The target is NADH-quinone oxidoreductase subunit C from an unclassified member of the Acidobacteriota.

Target sequence: MVRRLRARFGAAVGEATLDRKQAIVVIGRERLLDVCRYLKDEEKFDFLTDLTAVDWLTRSPRFAVILNLYSFPRNERLRLKAPVDDACPSVTSVWGTADWLERECFDMFGVVFEGHPGLKRILLPDEWKGHPLRKDYDILKQDTDWVRENLGIESGQ

Starting minibinder sequence: GDEKIYIYIYIYLRKYFSRKFDDDDEDVQMFLQLFKQAFGFPHYGLDPDVSEENLKKFLPKEIKELKKENPEIFEEFIKSLDEFVEFKRRH

Predicted complex (target, then binder):
Amino acid sequence: MVRRLRARFGAAVGEATLDRKQAIVVIGRERLLDVCRYLKDEEKFDFLTDLTAVDWLTRSPRFAVILNLYSFPRNERLRLKAPVDDACPSVTSVWGTADWLERECFDMFGVVFEGHPGLKRILLPDEWKGHPLRKDYDILKQDTDWVRENLGIESGQ
Amino acid sequence: GDEKIYIYIYIYLRKYFSRKFDDDDEDVQMFLQLFKQAFGFPHYGLDPDVSEENLKKFLPKEIKELKKENPEIFEEFIKSLDEFVEFKRRH
């Protein structure tokens, strides 16, 4: 898998490792959409099982967008990591599941998905301030109120 | 109601695991994926390219593999669920 990606996309394919039958490949964000389209169409990765992010807080790029891929015809997993500071190409044109997964990632981390047809919060209210899975996110009154209203818990427990 | 409880649990698990493990850990990321899929977050299962038959077989297979390959992370998942079920029952 990795060899074919390097032959096709050259320098856009960064570090790659193999962990328990899963290749894990760093992809430059500028080629991510092209790589995803190739993987879907040519390599039969028909299932985007998850899309999320990791916040490295002090690194540049700060975030890695994580795409977990699976091929039913091949019975094969593949993970892509795309380092980004604040924006990532949308892959909604490749997998339908990416629509809501990119909205979740935006909601939780604040990564903007360029070309998403309707990027907005999906889990938290539209007026929510900040992105709760960022490592520098501070607990606010809104967080305490949300917990009380939706879980029935007093603040400070 | 119940969906908001699962959102809170997901945020808690991400923060808990980020303090205890490397966020980039492959088994932690698999665990978080499986949690979202197991609890049926509304945005999962909306891909028309994946057959319902294949989707039904995928999750049990992946949970079995996680339990076999990393029993420590699997036990942390079970422990976290038990704590939240007990919490929900009391409140």

Nothing here rests on measurement: every structure and every effect on binding is a prediction.

The first trial makes the binder mutations I5->L and H91->E, and predicted binding is essentially unchanged. Leucine rests against the target's L151 just as isoleucine does, while position 91 has no lasting contact with either side chain. The starting design remains the parent sequence, the best design so far, on which each new trial is built.

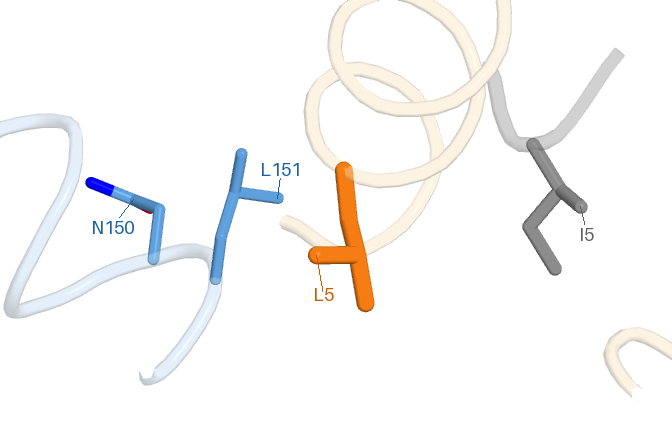
I5->L beside target N150 and L151, with the old binder laid onto the new pose; the old side chain is gray, the new one orange and the target's residues blue. Only one of the repeated predictions is pictured each time, with dashes for its possible hydrogen bonds; the description keeps to bonds found in a majority of the models.

Trial 2 pairs M30->F with F58->Q and gives a poorer predicted binder. In the parent sequence, F58 lies against a largely aromatic target patch of F47, T49, Y70 and F72, whereas M30 only grazes target R77 and R79. The variant cannot be placed reliably, so its contacts are unknown. Glutamine may suit that patch poorly, and neither mutation is kept.

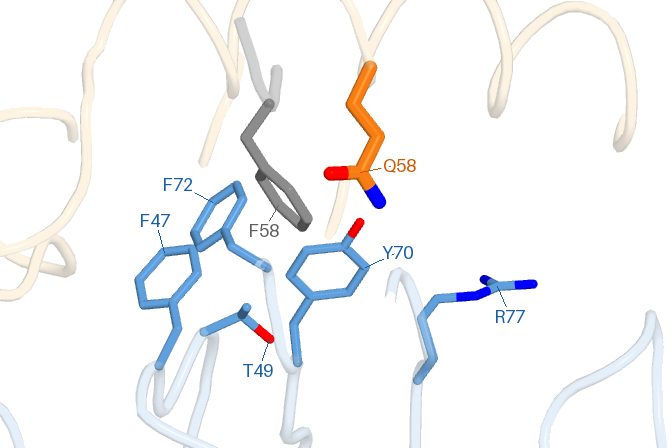
F58->Q with target F47, T49, Y70, F72 and R77.

With E26->D, L46->A and V50->F in trial 3, the modelled interface holds level. Binder D26 forms a salt bridge with target R79 but sits near the like charge of target D19. Position 46 lets go of target W100, and position 50 of target F47 and F72. New packing by binder Y10 and I11 may offset these losses. The parent sequence stays.

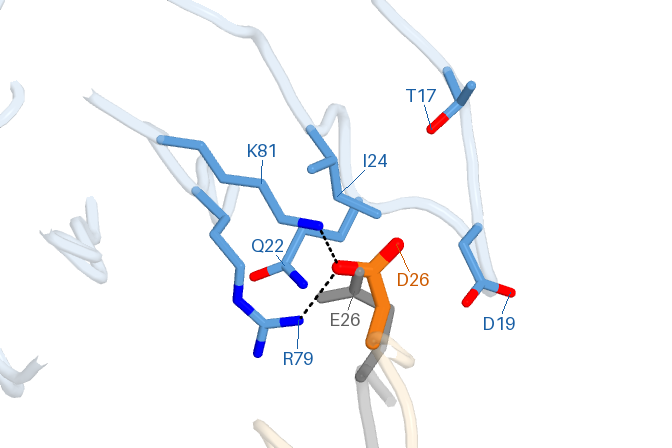
E26->D among target D19, Q22, I24, R79 and K81.

Trial 4 combines Y8->H, Y44->F and F58->S, which together are expected to hurt. No dependable pose emerges, leaving only the old contacts to reason from. Binder Y8 leans on target W146, V147 and L151, and binder Y44 hydrogen-bonds to target D50. Histidine offers less nonpolar surface, phenylalanine lacks the hydroxyl, and serine is too small to cover the aromatic patch. Any of these could contribute, and all are dropped.

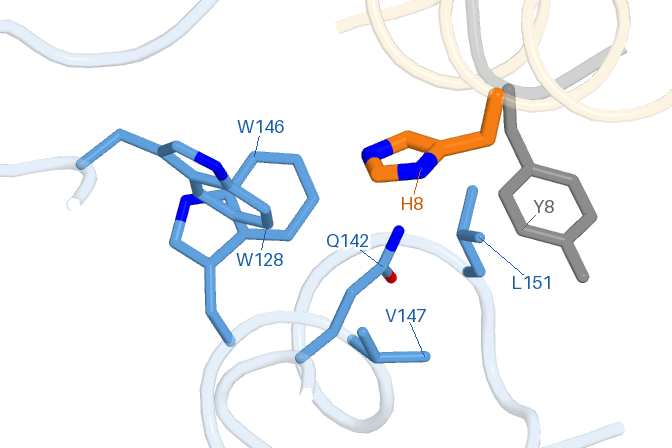
Y8->H near target W128, W146, V147 and L151.

In trial 5, F17->V and F58->Y produce a better predicted binder. Y58 retains the packing against target F47, T49, Y70 and F72, adding a hydroxyl to the same ring. Position 17 has no stable target contact before or after. Elsewhere, binder Y10 gains target E104 and L123, and binder Y44 trades target D50 and L101 for F47. The credit cannot be divided between the mutations, and both enter the parent sequence.

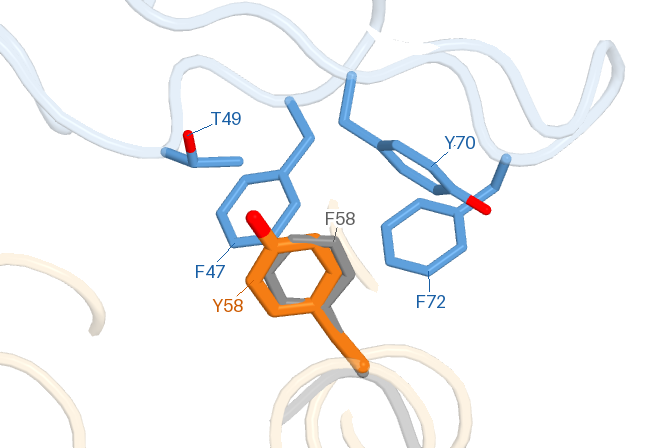
F58->Y against target F47, T49, Y70 and F72.

Trial 6 introduces Y12->N and D27->S, and the modelled interface improves greatly. The direct contacts do not explain why: position 12 never settles on the target, and S27 gives up aspartate's salt bridge to target R20. Binder I7 now reaches target W146 and binder F41 reaches target W100, though Y8 and Y10 of the binder lose contacts. The benefit may be indirect, arising from how the helices fold or sit. Both mutations are carried forward.

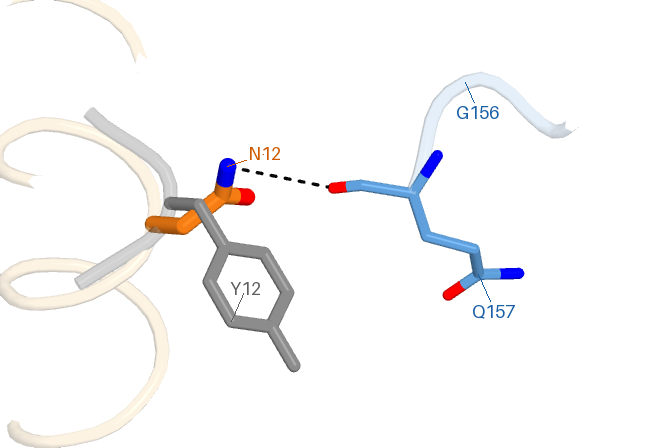
Y12->N with target G156 and Q157.

K4->N and R14->K, in trial 7, make a poorer predicted binder. N4 preserves the contacts with target W146 and N150. K14 still hydrogen-bonds to target T52 and touches L133, but loses the bond to the target's A53 backbone and the packing on F109. This points toward position 14, where arginine's broad, flat guanidinium can serve more partners at once than lysine's amine. The parent sequence is retained.

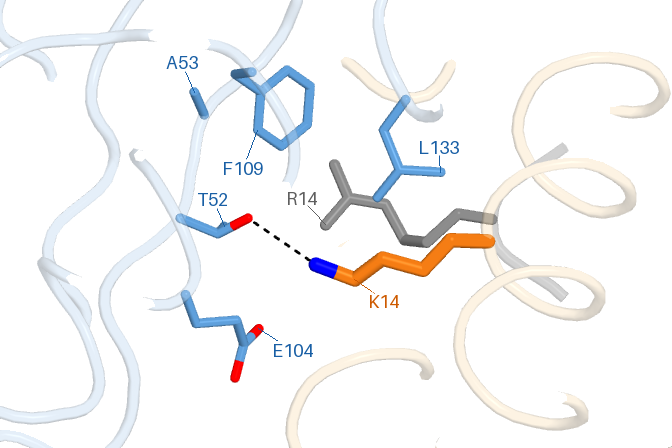
R14->K among target T52, A53, E104, F109 and L133.

Trial 8 brings K15->Q, E26->L and Y58->W, and the modelled interface deteriorates. Q15 gains hydrogen bonds to target Q142 and the P132 backbone, but L26 cannot keep the salt bridge to target R79. W58 covers the same patch as tyrosine with a bulkier ring, while binder R14 slips from target A53 and F109. The new bonds apparently do not repay the other changes, and the set is discarded.

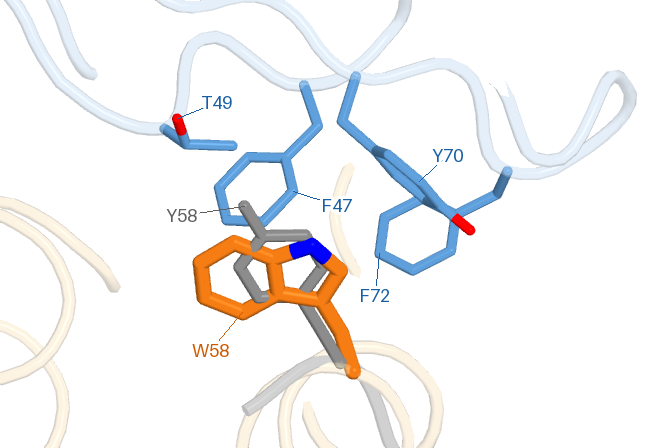
Y58->W beside target F47, T49, Y70 and F72.

The mutations of trial 9, K15->R and E26->D, are expected neither to help nor to hurt. R15 bonds to the target's P132 backbone and lies against Y137, residues that lysine only brushes. D26 keeps the contact with target I24 and the salt bridge with R79. Both swaps conserve charge, which may be why they are tolerated, but neither is adopted.

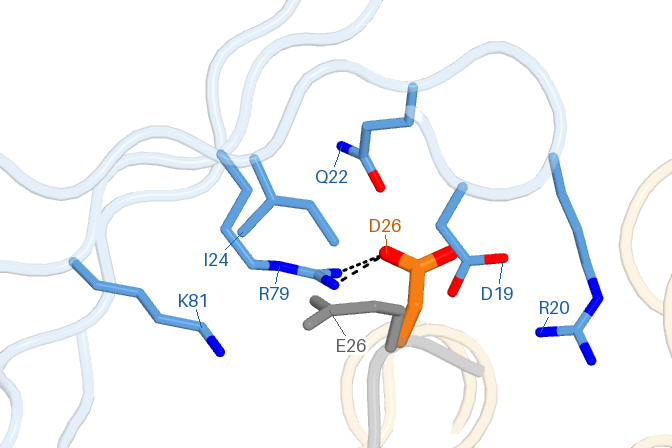
E26->D near target D19, R20, I24 and R79.

Trial 10 makes R14->L, D49->F and E65->W, yielding a far poorer predicted binder. L14 still touches target L133, but its side chain cannot hydrogen-bond to T52 or A53 and no longer reaches F109. F49 forfeits a salt bridge to target K40, W65 settles on target R20, and the whole pose shifts. As in trial 7, losing binder R14 is a plausible cause, though it is not isolated. The parent sequence stands.

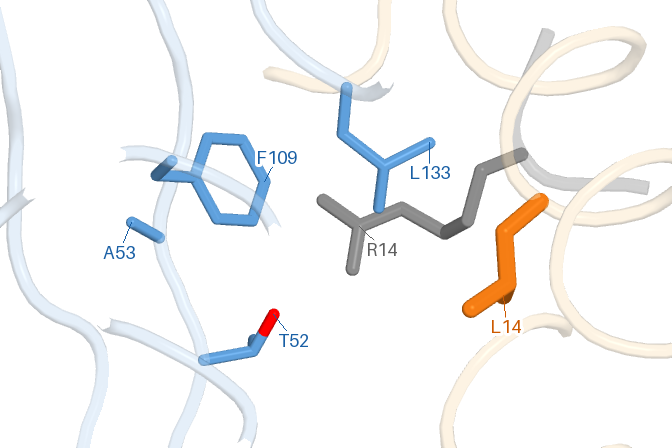
R14->L with target T52, A53, F109 and L133.

In trial 11, Y10->R, Y58->R and K61->L are expected to hurt badly. R10 gains a salt bridge with target E104, but R58 holds only Y70 of the target's aromatic patch, and L61 loses lysine's hydrogen bond to that same residue. A flexible, charged side chain is probably a poor substitute for a ring on this surface. None of the mutations is kept.

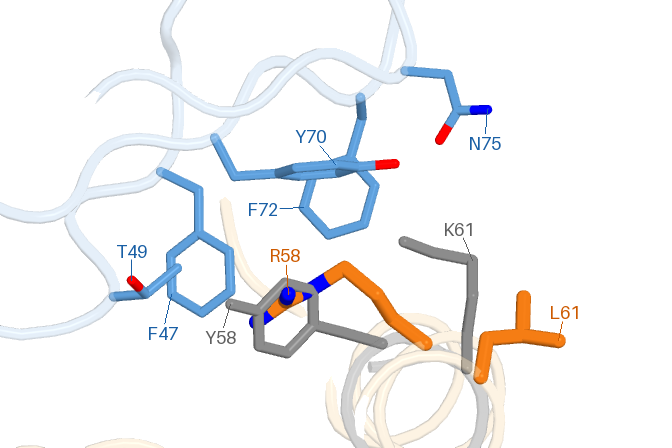
Y58->R and K61->L beside target F47, T49, Y70, F72 and N75.

Trial 12 tests E26->Y and H43->V, with no appreciable change in predicted binding. Y26 exchanges the salt bridge for packing across target D19, Q22, I24 and R79, and its backbone hydrogen-bonds to R79. Position 43 moves from target F47 to W100. A negative charge at binder position 26 thus seems dispensable, although the parent sequence stays as it is.

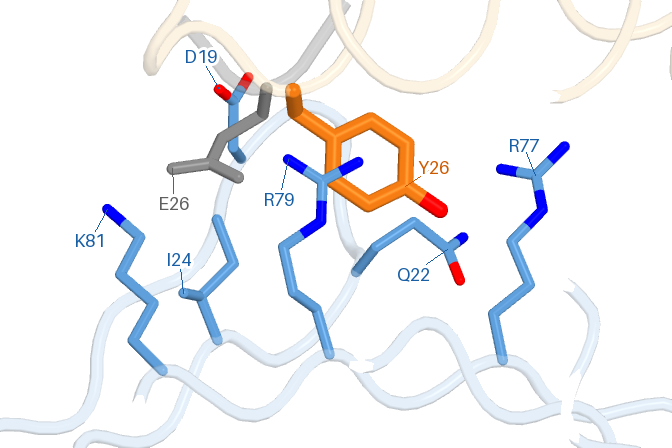
E26->Y among target D19, Q22, I24 and R79.

The modelled interface deteriorates when trial 13 makes Y58->M and E69->W. M58 touches the same target residues as tyrosine, but a flexible chain may fit them less snugly than a ring. W69 lies against target R20 and R77, losing glutamate's salt bridge to the latter. Either mutation could be responsible, and both are set aside.

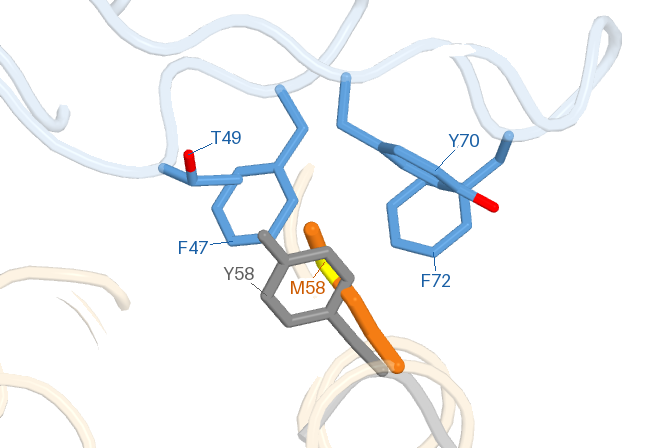
Y58->M against target F47, T49, Y70 and F72.

Trial 14 combines K4->Y, M30->W and D49->S into a predicted binder on a par with the parent sequence. Y4 stays on target W146 and N150 without lysine's hydrogen bond, and W30 rests on target R77 as methionine does. S49 loses the salt bridge to target K40, perhaps balanced by a new backbone bond between binder G45 and target T97. The larger rings find no new partners, and nothing is carried forward.

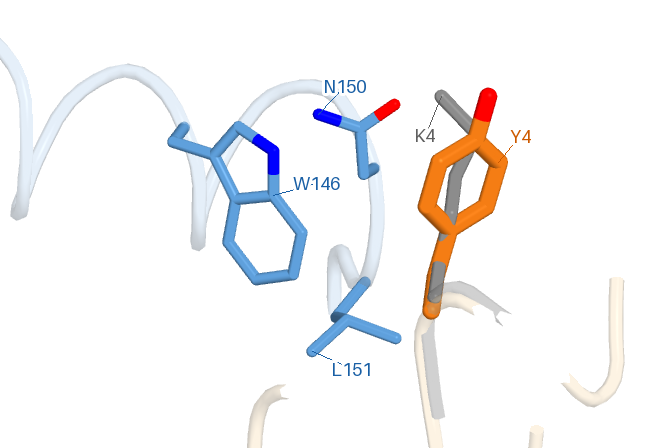
K4->Y near target W146, N150 and L151.

D23->P, E26->T and H43->I make up trial 15 and are expected to help. P23 gives up a salt bridge to target K135 but lays its nonpolar ring against W56 as well as V54. T26 hydrogen-bonds to target D19 and R79, and a neutral hydroxyl may suit a spot flanked by opposite charges. I43 leaves target F47 for the aliphatic I122 and L123. Binder Y10 also gains a hydrogen bond to target E104. The mutations share the credit and join the parent sequence together.

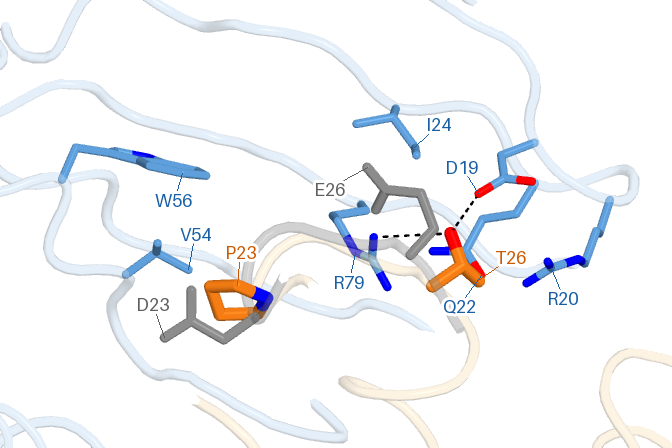
E26->T and D23->P with target D19, I24, V54, W56 and R79.

Trial 16 introduces M30->K and L32->R, and the modelled interface deteriorates sharply. Where methionine nestles against target R77, K30 brings a like charge. L32 has no lasting target contact, and R32 only skims target D50 and T52 through V54. Repulsion at position 30 is a likely cost, and the leucine may be needed for the binder's own packing. Both mutations are rejected.

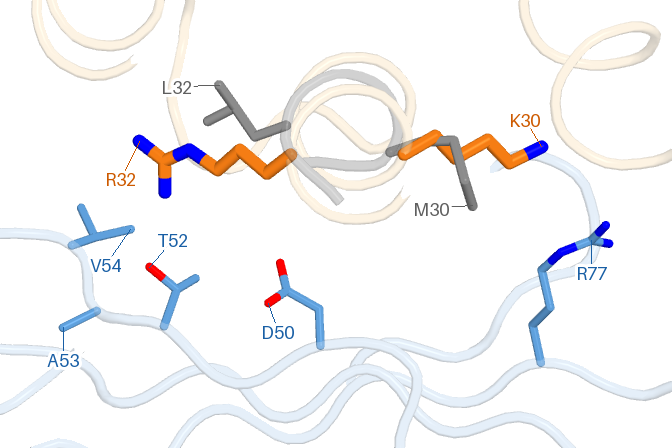
L32->R and M30->K near target D50, T52, A53, V54 and R77.

With D47->A, N54->Q and E62->D, trial 17 gives a much poorer predicted binder. Q54 still touches target F72, and D62 keeps the salt bridge to target R77. The clearest local loss is at A47, which cannot make aspartate's hydrogen bond to target T97. That bond may steady the binder's loop, although trial 5 advances while losing it, so it is an uncertain explanation. The parent sequence is unchanged.

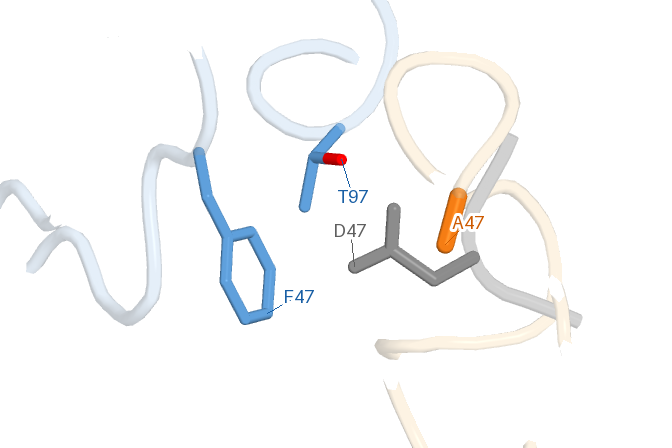
D47->A beside target F47 and T97.

Trial 18 pairs L32->R with N54->Q, a combination expected to hurt severely. R32 now touches target T52 and Q54 remains on target F72, but binder R14 loses target F109, as it does in trial 16. Binder F87 and H91 also leave target L151 and I153. Arginine at 32 may disturb the site that R14 occupies, yet N54->Q likewise recurs in a large predicted loss, so neither can be singled out. Neither is kept.

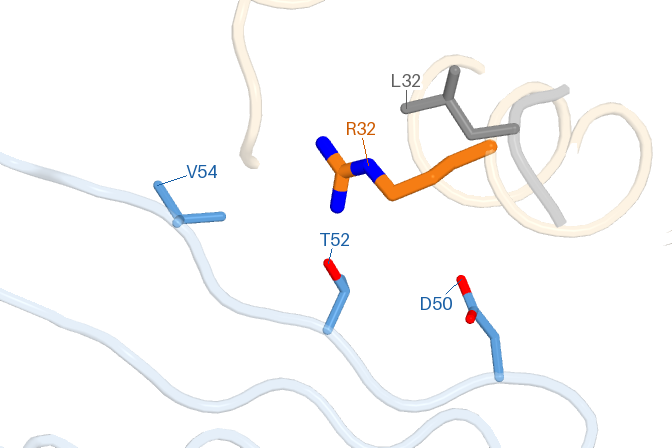
L32->R with target D50, T52 and V54.

The best design overall is the parent sequence from trial 15, carrying Y12->N, F17->V, D23->P, E26->T, D27->S, H43->I and F58->Y. It is a far better predicted binder than the start, and its interface is modelled with confidence.

Final sequence: GDEKIYIYIYINLRKYVSRKFDPDDTSVQMFLQLFKQAFGFPIYGLDPDVSEENLKKYLPKEIKELKKENPEIFEEFIKSLDEFVEFKRRH

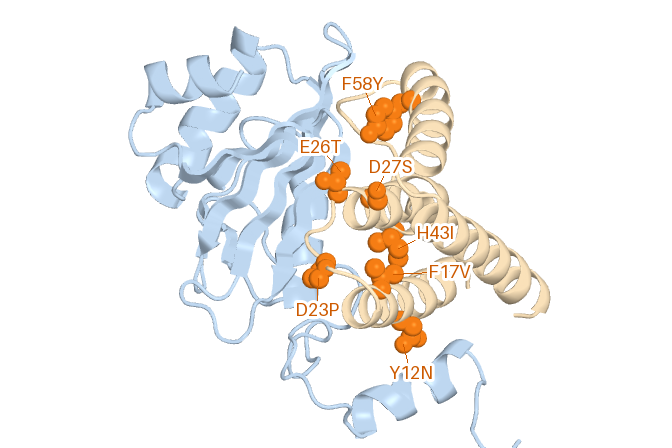
The final complex, with the target in pale blue, the binder in pale orange and the side chains that differ from the start as orange spheres.

Against this target, the predictions favor a single aromatic ring at binder position 58, tyrosine in the best design, over target F47, T49, Y70 and F72. They also favor arginine at 14, bonding to target T52 and lying against F109 and L133. Both preferences are inferred from mutations made in groups. Hydrophobic binder side chains at 7, 8, 11, 43 and 44 cover the target around M108, I122 to L124, and W146 to L151. Polar partners complete the interface: binder K36 meets target D50 and E104, binder Q33 and Q37 meet target T49, binder D47 meets target T97, and binder E62 meets target R77.

The predictions also favor proline at 23, threonine at 26 and isoleucine at 43 as a set, though 26 and 43 tolerate other residues. Asparagine at 12 with serine at 27 gives the largest predicted gain, for reasons the contacts leave unclear. The changes to avoid are those that accompany predicted losses: replacing binder R14, putting tryptophan or a nonaromatic residue at 58, adding positive charge at 30 or 32 and, less certainly, removing the aspartate at 47 or lengthening the asparagine at 54.